User: The target is a thioesterase from Pseudomonadota: MVWDYPQPFARAVKPQESDIDGLNHTNNAVYVRWCEEVAWGHSEALGLSLADYHRLDRAMAIRRGEYDYVLPTLLGESLTLATWLFASDGKLTMDRRFQLIRDSDGATVLRGRWDLVCIELSSGRARRMPPEFCDIYLPAVVSSASLSTE

The starting minibinder is: MSAAARALLKLMRENIKIDWDPDSPGGRRKHVVFDFLPIFDPVQDRVFFYDPDEGRWQSVPYSDFFRLLARVLSR

Computed backbone of the complex, before any changes:
Amino acid sequence: MVWDYPQPFARAVKPQESDIDGLNHTNNAVYVRWCEEVAWGHSEALGLSLADYHRLDRAMAIRRGEYDYVLPTLLGESLTLATWLFASDGKLTMDRRFQLIRDSDGATVLRGRWDLVCIELSSGRARRMPPEFCDIYLPAVVSSASLSTE
Amino acid sequence: MSAAARALLKLMRENIKIDWDPDSPGGRRKHVVFDFLPIFDPVQDRVFFYDPDEGRWQSVPYSDFFRLLARVLSR
Repeated sequence: MVWDYPQPFARAVKPQESDIDGLNHTNNAVYVRWCEEVAWGHSEALGLSLADYHRLDRAMAIRRGEYDYVLPTLLGESLTLATWLFASDGKLTMDRRFQLIRDSDGATVLRGRWDLVCIELSSGRARRMPPEFCDIYLPAVVSSASLSTE
Repeated sequence: MSAAARALLKLMRENIKIDWDPDSPGGRRKHVVFDFLPIFDPVQDRVFFYDPDEGRWQSVPYSDFFRLLARVLSR
């Protein structure tokens, strides 16, 4: 598989019967759900869970999402969805990226990007990342590591 | 359909942009941009959004969020 960036966090996904639209393709909203799920999986693997978000009253929320639907997918196809923390301002924002590859031929079928902002859950207002987010997420940012090794 | 779901559908229609290119490789490439702020809470099974017409936050279940999203993205 050829990933856009180093060090992907990746999970297998497969379209189920409930995911298929009337044209026998995976419904476009399903990819958004898979991206949300893999982003949580990545966060948990790094060491921040939903319980931590509630305890801290903070979340990384999607301010803007972009999805590039390159190819349709079909019932039962084996796919690999990768995500990266691509960039951050170190204070408030993060850039998360996604790439979905079809296992049979290595074709990229979707790319995604989230512009994330840290919010206070109780108010929904933007608020600076707590130290726990900085300590866990910032070392995982792949573009900073690349730049620092130049 | 609940009042919150109607507000969300309006928000999606106004703030999701869809461009597609039938001449692209594979013939059906589509680019989608979301310009609103959903907050996903899988423990509560709720998606929160700010309703600018009502001036307050509202929420729907995950199932309603993705059902409405599927409807908007199928256009």

All structures and binding effects here are computed rather than measured, and may be mistaken.

With F to I at binder position 34, is predicted binding stronger or weaker?

Advisor: Stronger. Both residues form a backbone hydrogen bond with target G65 and rest against target Y67, though isoleucine gives up the packing against G65. Its branched side chain favors strands, which may suit this pairing. I34 enters the parent sequence, the best design so far.

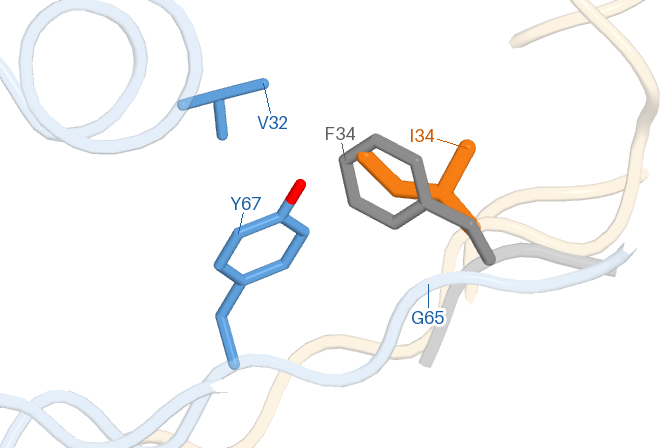
F to I at position 34, with the old side chain gray, the new one orange, and target V32, G65 and Y67 blue. Each close-up shows one of several predicted models, with close polar atoms joined by dashes; some don't hold up in repeat predictions, and the text doesn't count them.

User: What predicted consequence do R to L at position 29, D to E at position 35 and P to A at position 42 have together?

Advisor: Predicted binding becomes stronger. Loop position 29 trades a salt bridge with target D68 for packing against target N28 and Y69. Binder E35 keeps the salt bridge to target R64, while A42 loses proline's contact with target W40. All three mutations carry forward, though this step cannot apportion credit.

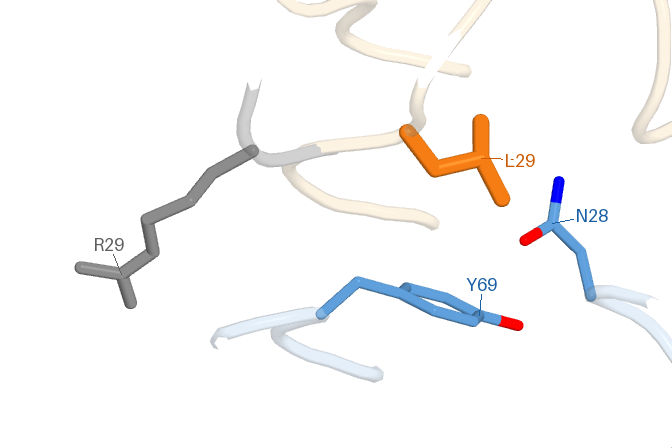
R to L at position 29, beside target N28 and Y69.

User: Tighter or looser modelled binding after R to K at position 28, F to L at position 40 and A to I at position 70?

Advisor: Looser, so the parent sequence stays. Binder K28 meets target P72, and I70 meets target N27. Strand residue 40 leaves target E36 and I62 for L50, Y53 and L121, while binder D41 approaches the like-charged target E36. That rearrangement may be costly, but no mutation is isolated.

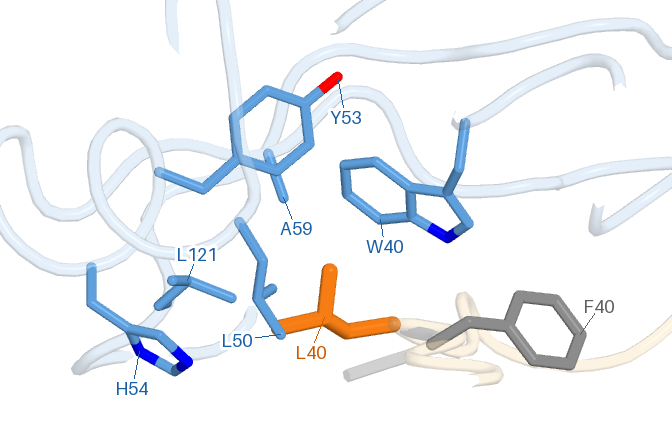
F to L at position 40, among target W40, L50, Y53 and L121.

User: Is it true that L to K at position 29 leaves binding unaffected?

Advisor: No, binding is predicted to drop. Leucine nestles against target N28 and Y69, whereas lysine only grazes Y69 and V70. A flexible, charged side chain probably fits this spot less well. Leucine is kept.

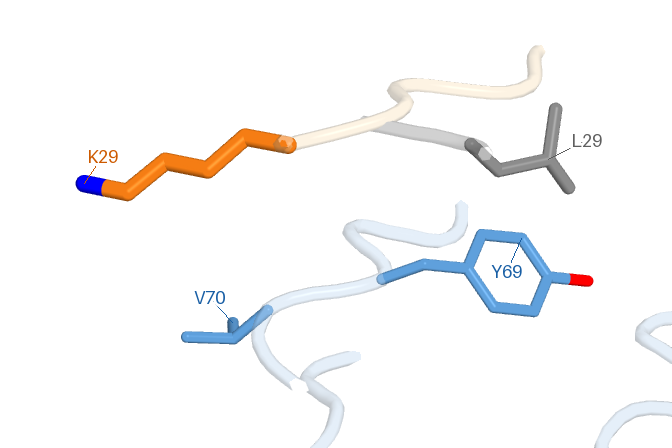
L to K at position 29, near target Y69 and V70.

User: Suppose the binder has V to E at position 32, L to Y at position 69 and A to E at position 70. Does it become a poorer binder?

Advisor: Yes, a far poorer one in the prediction, and none is kept. Binder E32 retains its strand pairing but replaces packing against target Y69 with a hydrogen bond. On the binder's helix, the new tyrosine still covers target A29 and V32, and E70 touches target N27. Elsewhere, binder I39, F40 and Y62 lose packing. Partly burying a charge at position 32 could contribute, although the mutations cannot be separated.

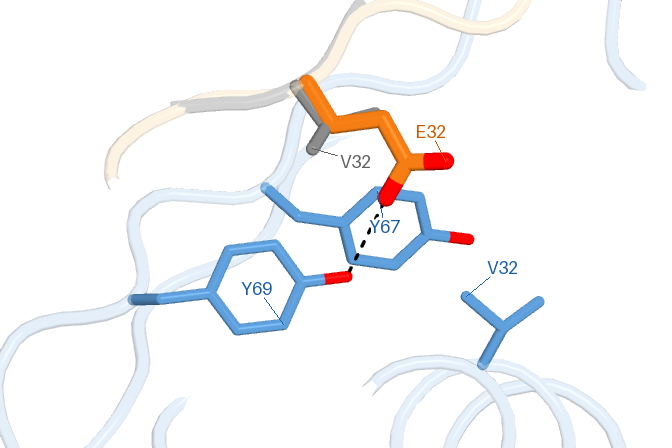
V to E at binder position 32, with target V32, Y67 and Y69.

User: Does L to R at position 29 reduce affinity?

Advisor: Yes, it reduces predicted affinity, so leucine stays. Arginine regains its salt bridge with target D68 but abandons target N28 and Y69, and binder H31 and L73 lose hydrogen bonds. This reversal suggests that leucine contributes to the earlier triple mutation's gain, and that snug packing here outweighs the charge pair.

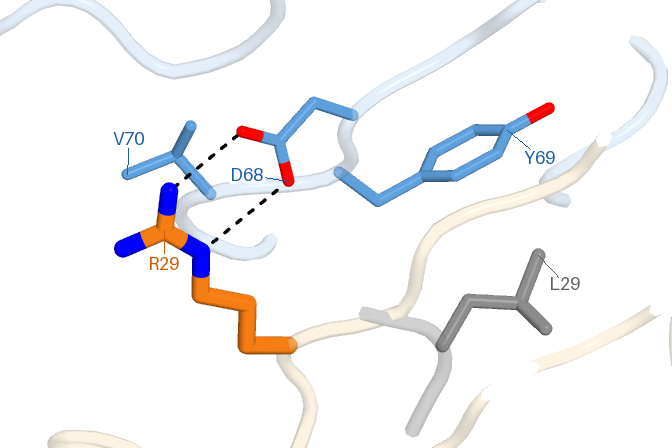
L to R at position 29, near target D68, Y69 and V70.

User: Pick the word for predicted binding with L to P at position 29: stronger or weaker?

Advisor: Stronger. Proline preserves the contacts with target N28 and Y69, and neighboring binder R28 gains a hydrogen bond to the backbone of that tyrosine. The rigid ring may hold the loop in a favorable shape. P29 joins the parent sequence.

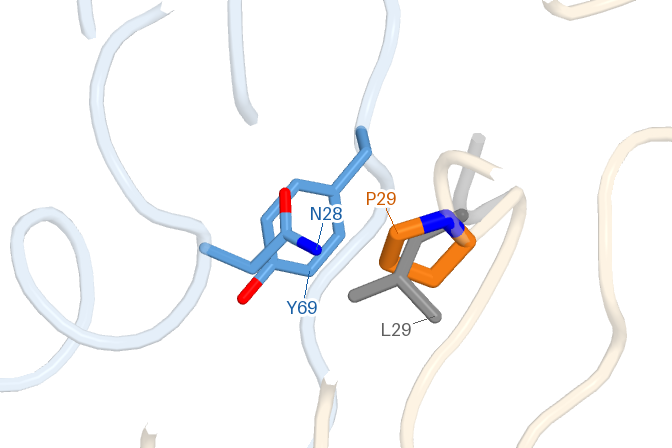
L to P at position 29, beside target N28 and Y69.

User: What consequence does L to K at position 69 have?

Advisor: Computed binding becomes weaker. This helix leucine covers target A29 and V32. Lysine keeps the valine contact and forms a salt bridge with target E36, but leaves A29, while binder Y62 stops leaning on E36. The patch seems to prefer a hydrophobic partner, and L69 remains.

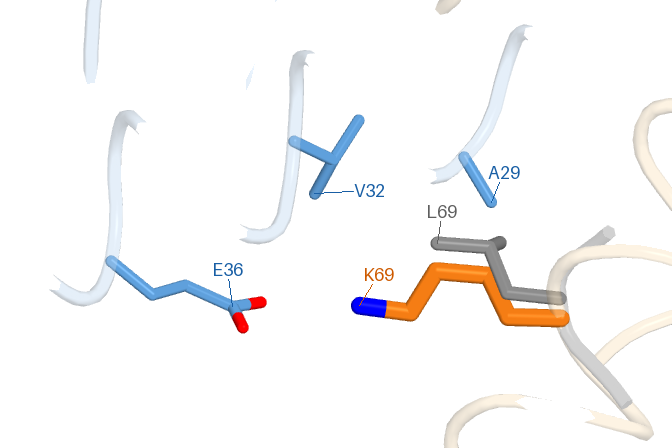
L to K at position 69, with target A29, V32 and E36.

User: Tighter or looser after P to R at position 29 and Y to R at position 62?

Advisor: Far looser, by prediction, and both are dropped. Binder R29 touches target V70 instead of N28 and Y69, and binder R28 loses its hydrogen bond. Binder helix residue Y62 lies against target E36 and hydrogen-bonds to it; arginine forms salt bridges with target E36 and E37 but crowds the positive R33. Repulsion may add to the loop's losses, though each mutation's share is unknown.

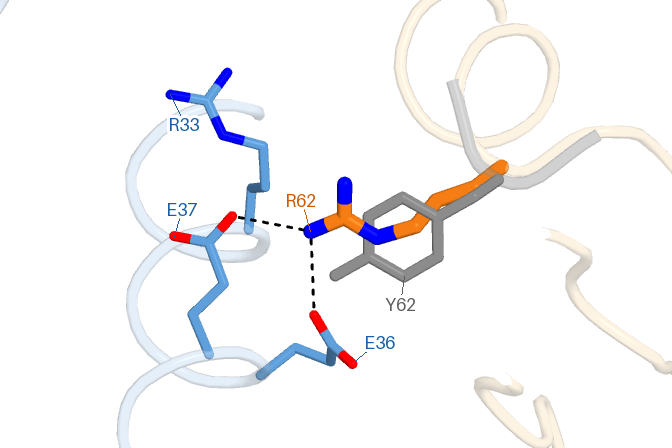
Y to R at position 62, facing target R33, E36 and E37.

User: Is it true that E to D at position 35 with P to A at position 38 leaves binding unaffected?

Advisor: No, binding is expected to rise. Binder D35 still touches target R64, without the salt bridge. Where proline only brushes target I62, A38 makes a backbone hydrogen bond with it, and binder I39 settles against target A59 and A61. Alanine has the backbone NH that proline lacks, a plausible explanation that this pair cannot prove. Both carry forward.

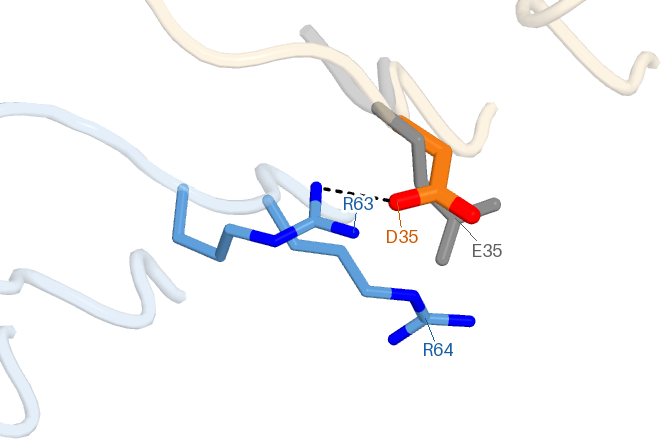
E to D at position 35, near target R63 and R64.

User: Suppose R to I at position 28, P to Q at position 29 and F to N at position 40 are present. Is the binder poorer?

Advisor: Yes, it is predicted to be poorer. Binder I28 and Q29 merely skim the target around Y69, losing the loop's hydrogen bond and close fit. Binder N40 hydrogen-bonds to target E36 but lacks phenylalanine's contacts with target I62 and W40. Either site could be responsible, and the parent sequence stands.

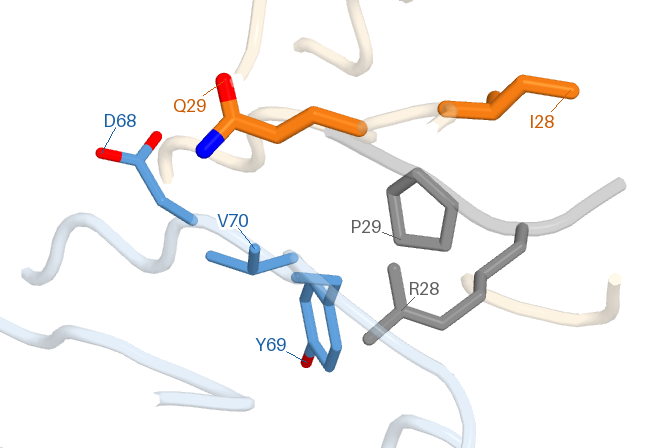
R to I at position 28 and P to Q at position 29, near target D68, Y69 and V70.

User: Does A to L at position 38 reduce affinity?

Advisor: No, predicted affinity stays about as it is. Both residues make the same backbone hydrogen bond with target I62, and leucine adds no contact, suggesting that the backbone is what matters here. A38 is retained.

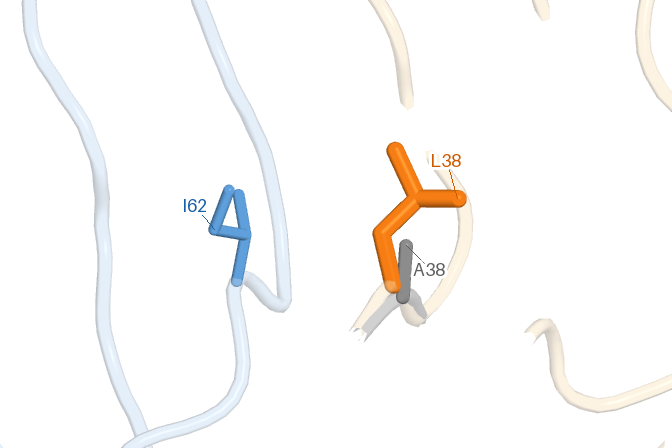
A to L at position 38, beside target I62.

User: With H to R at position 31 and V to E at position 43, is modelled binding stronger or weaker?

Advisor: Neither; about equal. Binder position 31 exchanges hydrogen bonds to target Y67 and D68 for salt bridges with E66 and D68, perhaps an even trade. Binder E43 contacts target L50 as valine does. Neither mutation is adopted.

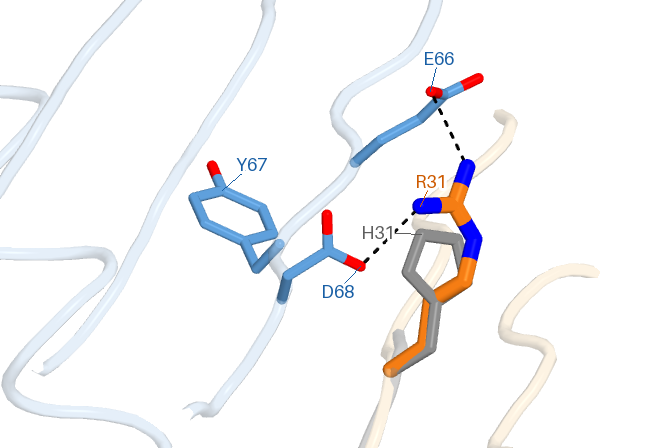
H to R at position 31, with target E66, Y67 and D68.

User: What follows from D to Y at position 35 and L to D at position 37?

Advisor: Predicted binding is essentially unchanged, so the parent sequence stays. These loop positions still lie against target R64 and R63, respectively, and D37 adds a salt bridge to R63. Competition from water may limit that pair's value.

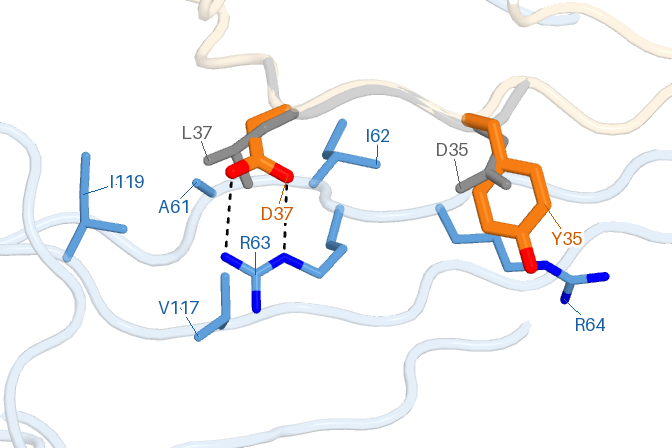
D to Y at position 35 and L to D at position 37, near target I62, R63 and R64.

User: Tighter or looser predicted binding after K to T at position 30?

Advisor: Neither, really. Threonine maintains the strand's backbone hydrogen bond with target Y69. Binder R28 loses its hold on that tyrosine, and the contacts do not explain why this costs so little. K30 stays.

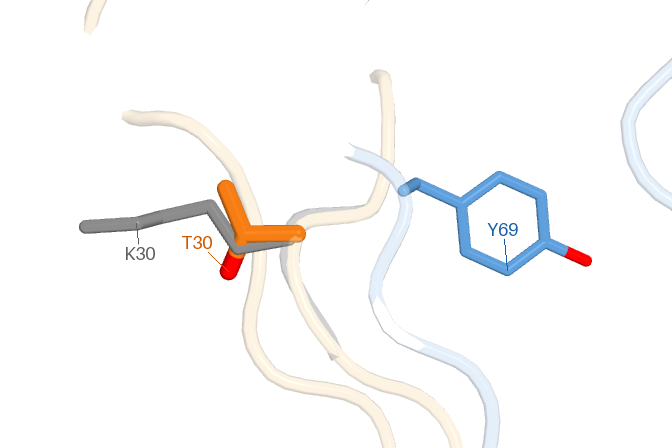
K to T at position 30, beside target Y69.

User: Is it true that W to Y at position 57 leaves binding unaffected?

Advisor: Yes, essentially unaffected in the prediction. From this strand position, either aromatic residue rests on target G124 and hydrogen-bonds to its backbone, so the smaller ring appears sufficient. The parent sequence keeps W57.

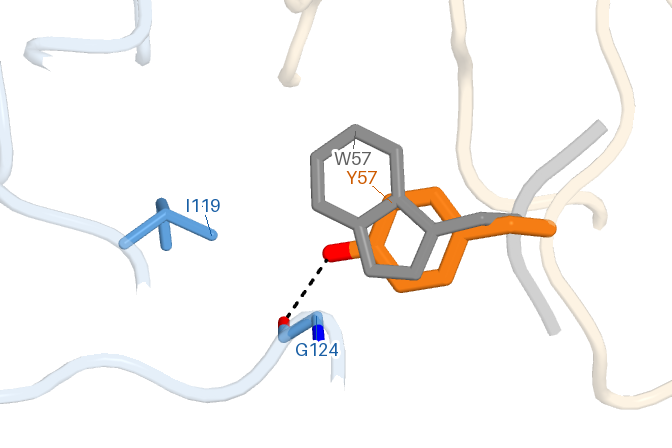
W to Y at position 57, near target I119 and G124.

User: Which design ranks best overall, and what does this target want from a binder?

Advisor: The best design, predicted to bind far better than the start, is: MSAAARALLKLMRENIKIDWDPDSPGGRPKHVVIDFLAIFDAVQDRVFFYDPDEGRWQSVPYSDFFRLLARVLSR

It differs from the start by P29, I34, A38 and A42, with position 35 back at aspartate.

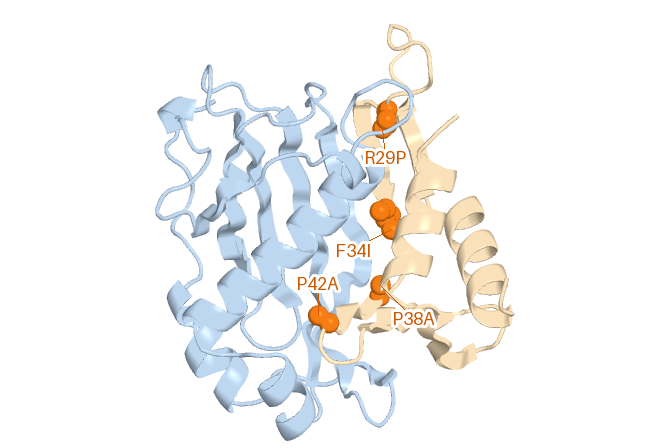
The whole final complex, with the target pale blue, the binder pale orange and side chains that differ from the start as orange spheres.

The predictions favor backbone pairing, with binder positions 30, 32, 34 and 38 bonding to target Y69, Y67, G65 and I62. Isoleucine outranks phenylalanine at 34, and alanine and leucine serve equally at 38. At loop position 29, proline ranks above leucine, and leucine above lysine or arginine.

Around that pairing, the favored design uses hydrophobic and aromatic side chains: binder V32 against target Y69, F40 against target E36 and I62, Y62 against target E36, and L69 over target A29 and V32. Support for the first three comes only from combined mutations. Position 57 accepts tryptophan or tyrosine.

The predictions argue against trading close packing for charge, especially at binder positions 29 and 69, and variants with extra salt bridges at 31 or 37 show no clear computed gain.